# Substitutions in an antibody Fv against a Listeria Ig-like domain-containing protein

The target was an Ig-like domain-containing protein from Listeria, possibly a single domain of it.

Target sequence: MRTKIEKNSVCLTVNSNEWSKISKTKIVHLPYSEKITVGTKIEITCKQTGTYTTYQIHMIYGMKHYTKVELR

Starting Fv: VH: QVQLQQPGAELVRPGASVKLSCKASGYTFTDYAINWFKQRPDQGLEWIGRINAQDGKTHYNQKFKDKAILTVDRSSSTAYMQLSSLTSEDSAVYYCTRISLEGGGTRAFAYWGQGTSVTVSS VL: DVVMTQTPLSLPVSLGDQASISCRSSQTLVSSSGNTYLHWYLQKPGQSPKLLIYKVSNRESGVPDRFSGSGSGTDFTLKISRVEAEDLGVYFCSQDTHNRPTFGGGTKLEIK

Computed backbone of the complex, before any changes:
Amino acid sequence: MRTKIEKNSVCLTVNSNEWSKISKTKIVHLPYSEKITVGTKIEITCKQTGTYTTYQIHMIYGMKHYTKVELR
Amino acid sequence: QVQLQQPGAELVRPGASVKLSCKASGYTFTDYAINWFKQRPDQGLEWIGRINAQDGKTHYNQKFKDKAILTVDRSSSTAYMQLSSLTSEDSAVYYCTRISLEGGGTRAFAYWGQGTSVTVSS
Amino acid sequence: DVVMTQTPLSLPVSLGDQASISCRSSQTLVSSSGNTYLHWYLQKPGQSPKLLIYKVSNRESGVPDRFSGSGSGTDFTLKISRVEAEDLGVYFCSQDTHNRPTFGGGTKLEIK
Repeated sequence: MRTKIEKNSVCLTVNSNEWSKISKTKIVHLPYSEKITVGTKIEITCKQTGTYTTYQIHMIYGMKHYTKVELR
Repeated sequence: QVQLQQPGAELVRPGASVKLSCKASGYTFTDYAINWFKQRPDQGLEWIGRINAQDGKTHYNQKFKDKAILTVDRSSSTAYMQLSSLTSEDSAVYYCTRISLEGGGTRAFAYWGQGTSVTVSS
Repeated sequence: DVVMTQTPLSLPVSLGDQASISCRSSQTLVSSSGNTYLHWYLQKPGQSPKLLIYKVSNRESGVPDRFSGSGSGTDFTLKISRVEAEDLGVYFCSQDTHNRPTFGGGTKLEIK
């Protein structure tokens, strides 16, 4: 999984397994960034399909080595 | 380095079928979809569809769903497009492409085959 | 489908001139996350398209800085500050919104 964090958005590039897991759980692990706030838009692109979709960060949890986010 | 190899030309008769190949190298073939475009002379490009190289699932432009069949052979890292019931309207250059998600993070077609020129003539 | 309209269809220039190419979309190209998926390609005779500019204004690696892109919403412009012989060919704008790409009809940059 590759992550690009920008001023107003996060772009994820994922494989099909990660796509399915995120679609079911609505949970993503991100690197720490002060740019990640509730309401930040996340565009997720699946490499195998070339399909993308957009979620919004609903909840943020600081973990020991990553930021856990719940999507809506 | 990402490369997509296509044969240069195909000469076919009306009513026949042709199977165009796109051999990928320089990346893990099953990791990225292959997209196909049609370009007629002095015209823009029309998207035909894409195929998931891992599982073979396809997504077609409705205009081409009865014209084109996309397949892959994972063992040879090759994508195929079969065009059927050829007419003069099918004479065009056909490209296979892959998106770049690394170079700009965002869905541009940075990797193109050299194109196959299909000529349908009696 | 999103219709992409380019003007002019043909743009005759002298080497060293500034060139400006317009692209208009029938719908906004801004995604729900605020990204604008408008790209520019150059196709030289006998070659496949080559990506020049992605997401409105970002130059692909190896593209000279005389190329610049601008615009927003539905109206976009590609500019070439000083045309060189290697810049001649057909320029296309494209969009990839909602996983269904469309291309403009092209603008041929050619010598007067």

All structures and effects on binding were computed rather than measured, and may be mistaken.

## The light chain at E43 and Y52

Round 1 made the substitution L:S31T in CDR-L1. (H: and L: mark the binder's heavy and light chains, each numbered sequentially; target residues have no prefix.) The serine had hydrogen-bonded to E43. The complex bearing L:S31T was predicted to be tighter than the starting one, and the variant became the parent sequence. Threonine kept the bond and also rested against Y52, although L:S32 lost its hydrogen bond to T54. The added methyl group probably supplied packing while the hydroxyl went on serving the carboxylate.

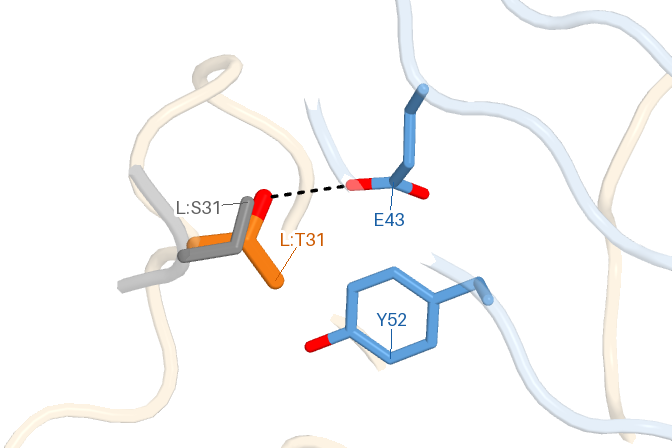
L:S31T beside E43 and Y52, with the old side chain gray, the new one orange and target residues blue. Only one of the repeated predictions is pictured each time, with dashes for its possible hydrogen bonds; a bond that most other predictions lack is treated as absent in the text.

## The loops around T45 to Y52

Round 2 combined H:N52K, L:H98Y and L:N99Q. H:N52 in CDR-H2 had lain against Q48. In CDR-L3, L:H98 had grazed Y52, while L:N99 had packed against T51 and Y52 and hydrogen-bonded to the Y52 backbone. The modelled interaction suffered greatly. No reliable pose emerged, so although larger side chains may have crowded the site, none could be blamed individually.

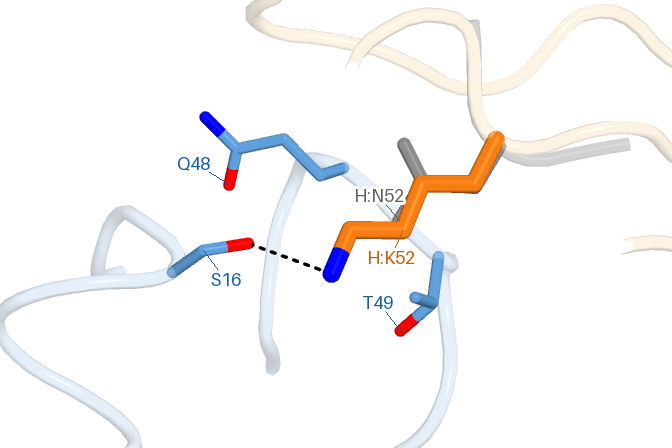
H:N52K with target residues S16, Q48 and T49.

Round 3 introduced H:L101E in CDR-H3, where leucine had lain across T13, T45 and K47. Its predicted effect was to reduce binding relative to the parent sequence. The variant could not be placed with confidence. Threonine methyl groups and the hydrocarbon stem of lysine offer a partly nonpolar surface, which plausibly suited leucine better than a carboxylate that is costly to remove from water.

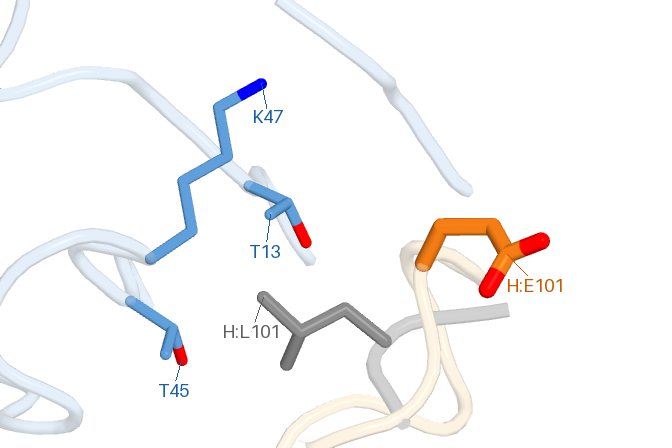
H:L101E with target residues T13, T45 and K47.

Round 4 joined H:L101T with H:G103L and L:T97S. The leucine had covered T13, T45 and K47, H:G103 had brushed K4, and L:T97 had made a backbone hydrogen bond to Y52. Under these substitutions, interaction was expected to be strongly disfavoured. The binding geometry was uncertain. Threonine may have been too short to replace leucine, but the other changes could also have contributed.

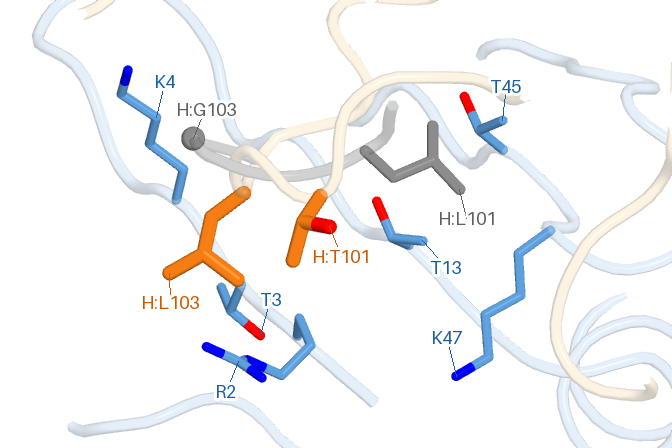
H:L101T and H:G103L with target residues R2, T3, K4, T13, T45 and K47.

## CDR-L1 and the E43 carboxylate

Round 5 tested L:Y37E, replacing a tyrosine that had both hydrogen-bonded to E43 and packed against it. The substitution was expected to leave the strength of the complex about unchanged, and it was not kept. The glutamate sat near the like charge of E43, but H:R107 gained a salt bridge to E43 and a hydrogen bond to T45, and H:A33 gained a backbone bond to K47. Lost were the H:D31 salt bridge to K47, H:L101 packing with T45, and the H:R107 bond to G50. The gains may have offset the repulsion and losses.

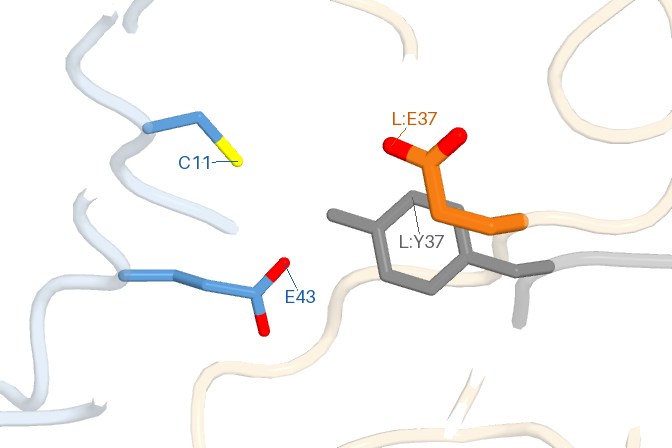
L:Y37E with target residues C11 and E43.

Round 6 replaced the same partner of E43 through L:Y37V. The resulting complex was predicted to be looser than with the parent sequence. Valine made no lasting target contact. H:A33 again bonded to the K47 backbone and L:N35 settled against E43, but the H:D31 salt bridge disappeared, as did packing of H:Q54 with Q48 and H:L101 with T45. This time H:R107 did not engage E43, which may explain why losing the tyrosine carried a cost.

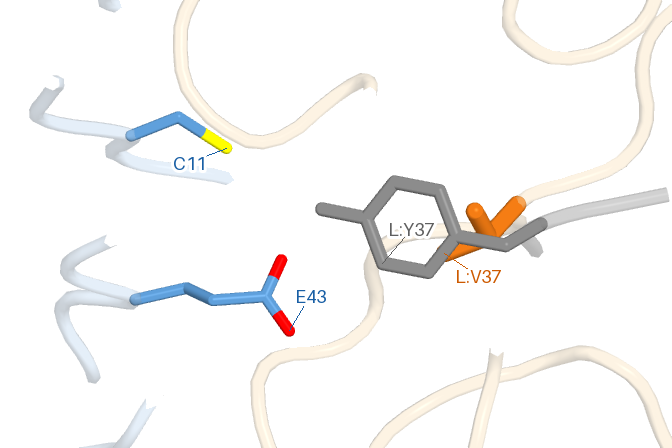
L:Y37V with target residues C11 and E43.

## Contacts at Q48, T49 and E43

Round 7 combined H:A33Q, H:N52H and L:T97V. H:A33 had rested on T49, H:N52 had rested on Q48, and L:T97 had formed its backbone bond to Y52. The computed interaction suffered severely, and no dependable pose was found. Extra bulk facing the Q48–T49 loop was a possible cause, though the substitutions were not tested separately.

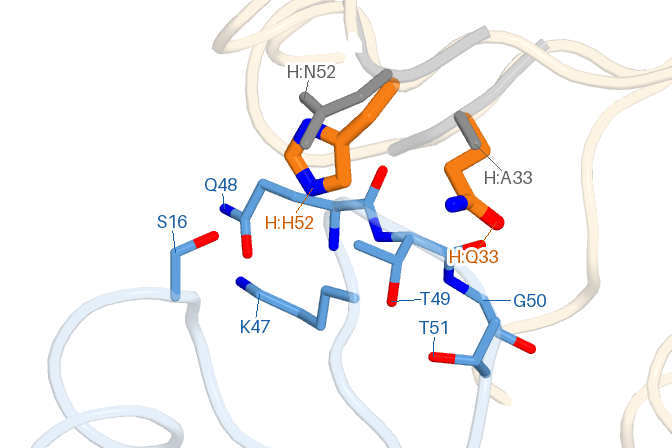
H:A33Q and H:N52H, with the variant laid onto the earlier design's pose, beside S16, K47, Q48, T49, G50 and T51.

Round 8 paired L:S33A with L:D96T. The serine had hydrogen-bonded to and packed against E43, whereas the aspartate had only skimmed Y52. The pair's predicted effect was to improve binding, and both entered the parent sequence. Alanine gave up the bond but stayed against E43, where L:T31 and L:N35 now packed too. L:T96 remained marginal, and L:N99 lost its contacts with T51 and Y52. The serine hydroxyl was perhaps dispensable because E43 had other donors, but the gain could have come from closer packing or from removing the aspartate.

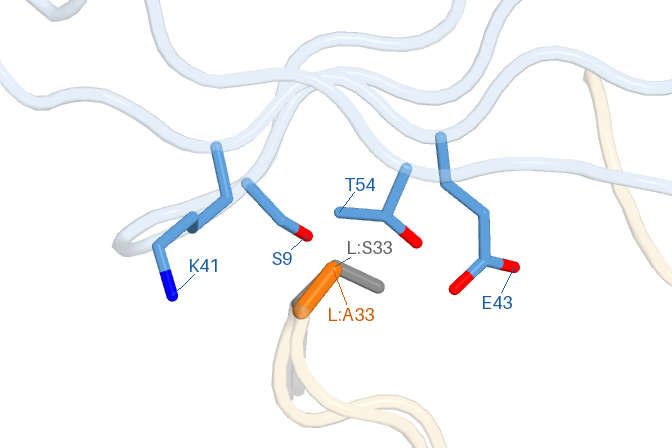
L:S33A with target residues S9, K41, E43 and T54.

Round 9 made H:Q54E, H:I99L and L:S32G. H:Q54 had packed against Q48, and H:I99 had scarcely reached G50. In this parent sequence, L:S32 had a backbone hydrogen bond to K41 and was again bonded to T54. Under the variant, interaction was expected to be favoured, and all three substitutions were carried forward. H:E54 stayed on Q48 and gained a hydrogen bond to S16, H:L99 remained peripheral, and L:G32 merely brushed its former partners. A carboxylate is a good acceptor for a serine hydroxyl, so the S16 bond offered a plausible explanation, although its contribution was not isolated.

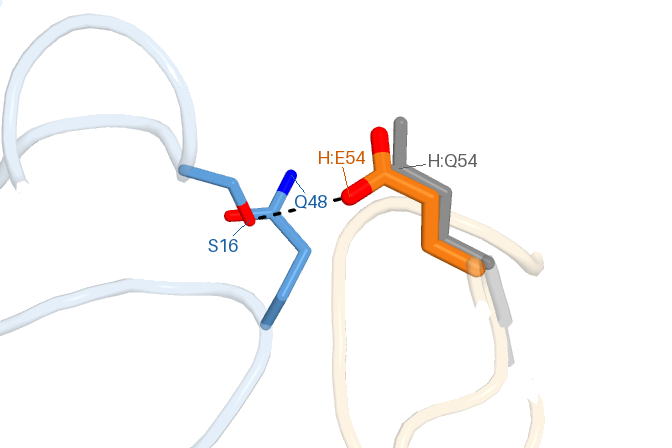
H:Q54E with target residues S16 and Q48.

## CDR-H3, CDR-H2 and CDR-L3

Round 10 introduced H:E102P and H:G103S. The glutamate had made a backbone hydrogen bond to R2, which the glycine had touched only lightly. The pair was expected to leave the complex about as stable as before, and was not retained. Proline only grazed R2 and T13, but serine packed against R2 and H:L101 took up a backbone bond to it. One hold on R2 had apparently been exchanged for another.

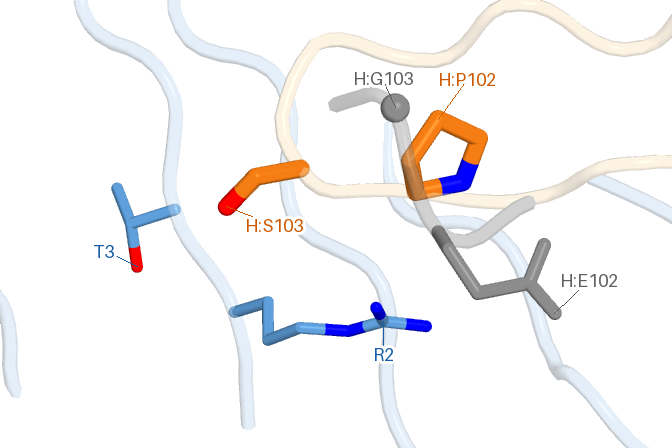
H:E102P and H:G103S beside R2 and T3, with the old binder laid onto the new pose.

Round 11 tested H:N52D alone, at the asparagine lying against Q48. The complex was predicted to be looser than with the parent sequence. Aspartate still packed against Q48, so the contacts did not explain the result. Since these side chains are nearly the same shape, the added charge or the missing amide donor may have mattered.

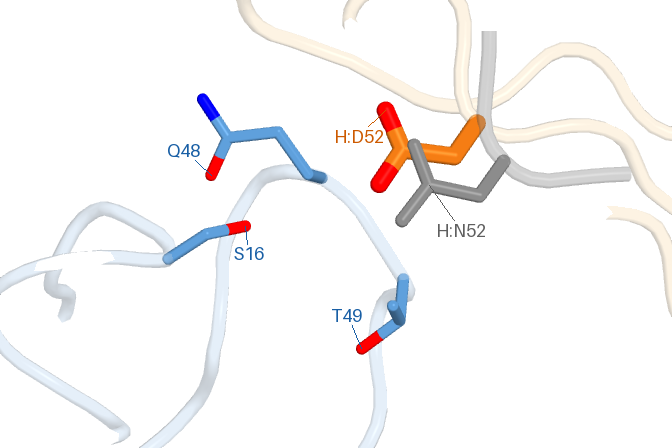
H:N52D with target residues S16, Q48 and T49.

Round 12 combined L:E60A in CDR-L2 with L:H98Y and L:N99D. None of the old residues had steady target contact in the parent sequence. The modelled interaction was essentially unaffected, and the substitutions were left behind. L:D99 just reached T51 while the others stayed clear, suggesting that these positions lay outside the working interface.

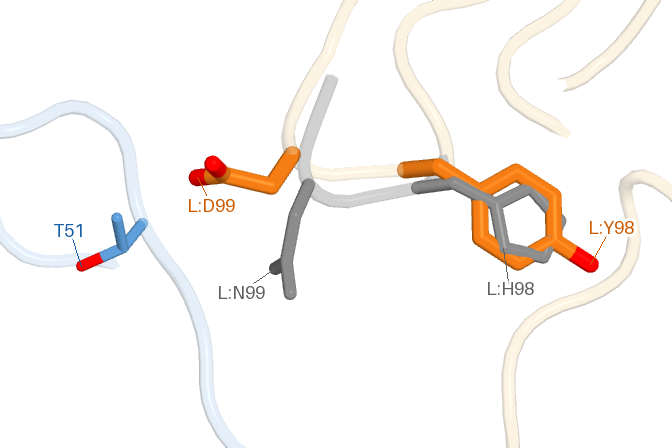
L:N99D and L:H98Y with target residue T51.

Round 13 paired H:T30K in CDR-H1 with H:L101Q. The threonine had skimmed Q48, and the leucine had packed against T45 and K47. The predicted effect was to reduce binding sharply. No trustworthy pose resulted. A polar amide in place of leucine may have spoiled the nonpolar contact, although the new lysine could have shared responsibility.

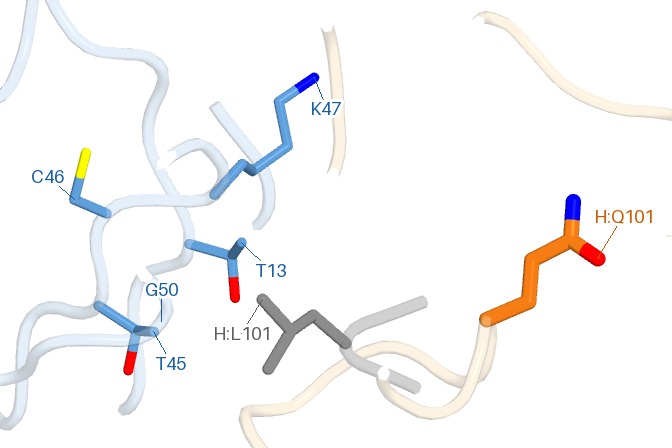
H:L101Q, with the variant laid onto the earlier design's pose, beside T13, T45, C46, K47 and G50.

Round 14 made H:N52R and H:L101R, replacing side chains that had rested on Q48 and on T45 and K47, respectively. Under this variant, interaction was expected to be heavily disfavoured. Its position on the target remained unresolved. Long, positive side chains near K47 could have brought both crowding and repulsion.

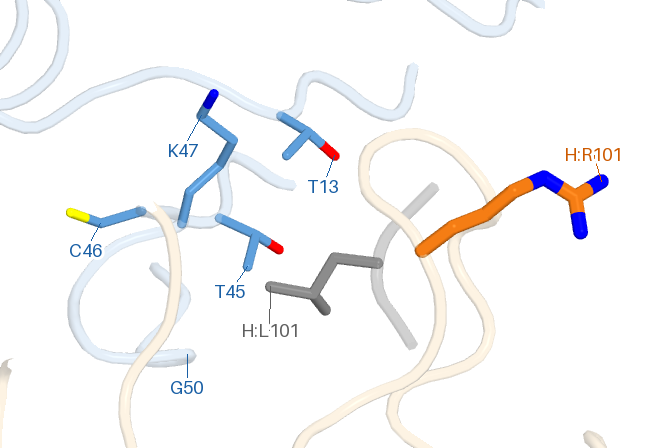
H:L101R, with the variant laid onto the earlier design's pose, beside T13, T45, C46, K47 and G50.

Round 15 joined H:N52S, at the Q48 contact, with H:L99Y, where leucine had hardly touched G50. The pair was expected to weaken the complex greatly. Serine retained only a faint contact with Q48, tyrosine pressed against G50, and H:D31 gained packing with K47. Lost support for Q48, an oversized ring beside G50, or both may have outweighed the new contacts.

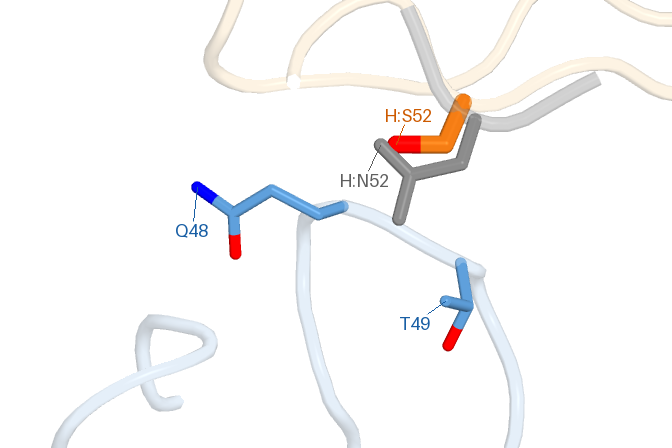
H:N52S with target residues Q48 and T49.

Round 16 combined H:R107W and L:T97I. The arginine had hydrogen-bonded to the G50 backbone and lain against Y52, to which the threonine had made a backbone bond. The complex was predicted to be much looser than with the parent sequence. Tryptophan bonded to T45 and packed across T45, G50, T51 and Y52, while isoleucine kept the backbone bond. L:Y37 also gained packing with Y52, and L:N99 with T51. These broader contacts did not explain the outcome. Losing the arginine's charge and G50 bond, or the threonine's hydroxyl, may have counted for more.

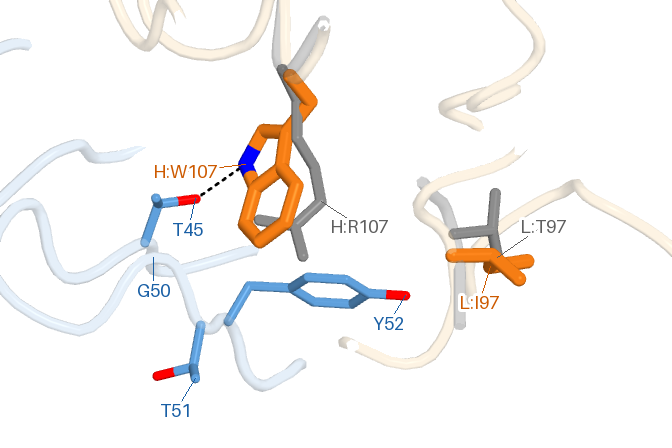
H:R107W and L:T97I with target residues T45, G50, T51 and Y52.

## The whole interface

The best design overall came from round 9 and carried H:Q54E, H:I99L, L:S31T, L:S32G, L:S33A and L:D96T. It was predicted to bind far better than the starting Fv, with moderate confidence in the modelled interface.

Final Fv: VH: QVQLQQPGAELVRPGASVKLSCKASGYTFTDYAINWFKQRPDQGLEWIGRINAEDGKTHYNQKFKDKAILTVDRSSSTAYMQLSSLTSEDSAVYYCTRLSLEGGGTRAFAYWGQGTSVTVSS VL: DVVMTQTPLSLPVSLGDQASISCRSSQTLVTGAGNTYLHWYLQKPGQSPKLLIYKVSNRESGVPDRFSGSGSGTDFTLKISRVEAEDLGVYFCSQTTHNRPTFGGGTKLEIK

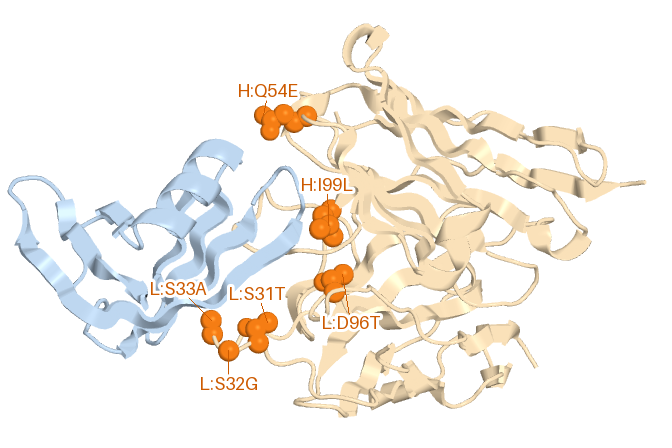
The final complex, with the target pale blue, the binder pale orange and side chains that differ from the start as orange spheres.

Around E43, the predictions favoured neutral hydrogen-bond donors that also packed closely: L:T31, L:N35 and L:Y37. At T45 and K47 they favoured the nonpolar H:L101. The K47–T49 loop was held by an H:D31 salt bridge, by packing from H:Y32, the small H:A33 and the neutral H:N52, and by an H:R50 bond to the T49 backbone. H:E54 supplied an acceptor for S16, H:R107 spanned G50 and Y52, and H:E102 and L:T97 made backbone bonds to R2 and Y52, respectively. L:K55 remained near the like charge of K4, an arrangement no round tested.

The clearest things to avoid, according to the predictions, were negative charge at H:L101 or H:N52 and a short nonpolar side chain at L:Y37. Every variant that altered H:L101, H:N52, H:A33, H:R107 or L:T97 had weaker predicted binding, although the last three were changed only in combinations. Overall, the predictions favoured modest changes that preserved these contacts over added bulk at the centre of the site.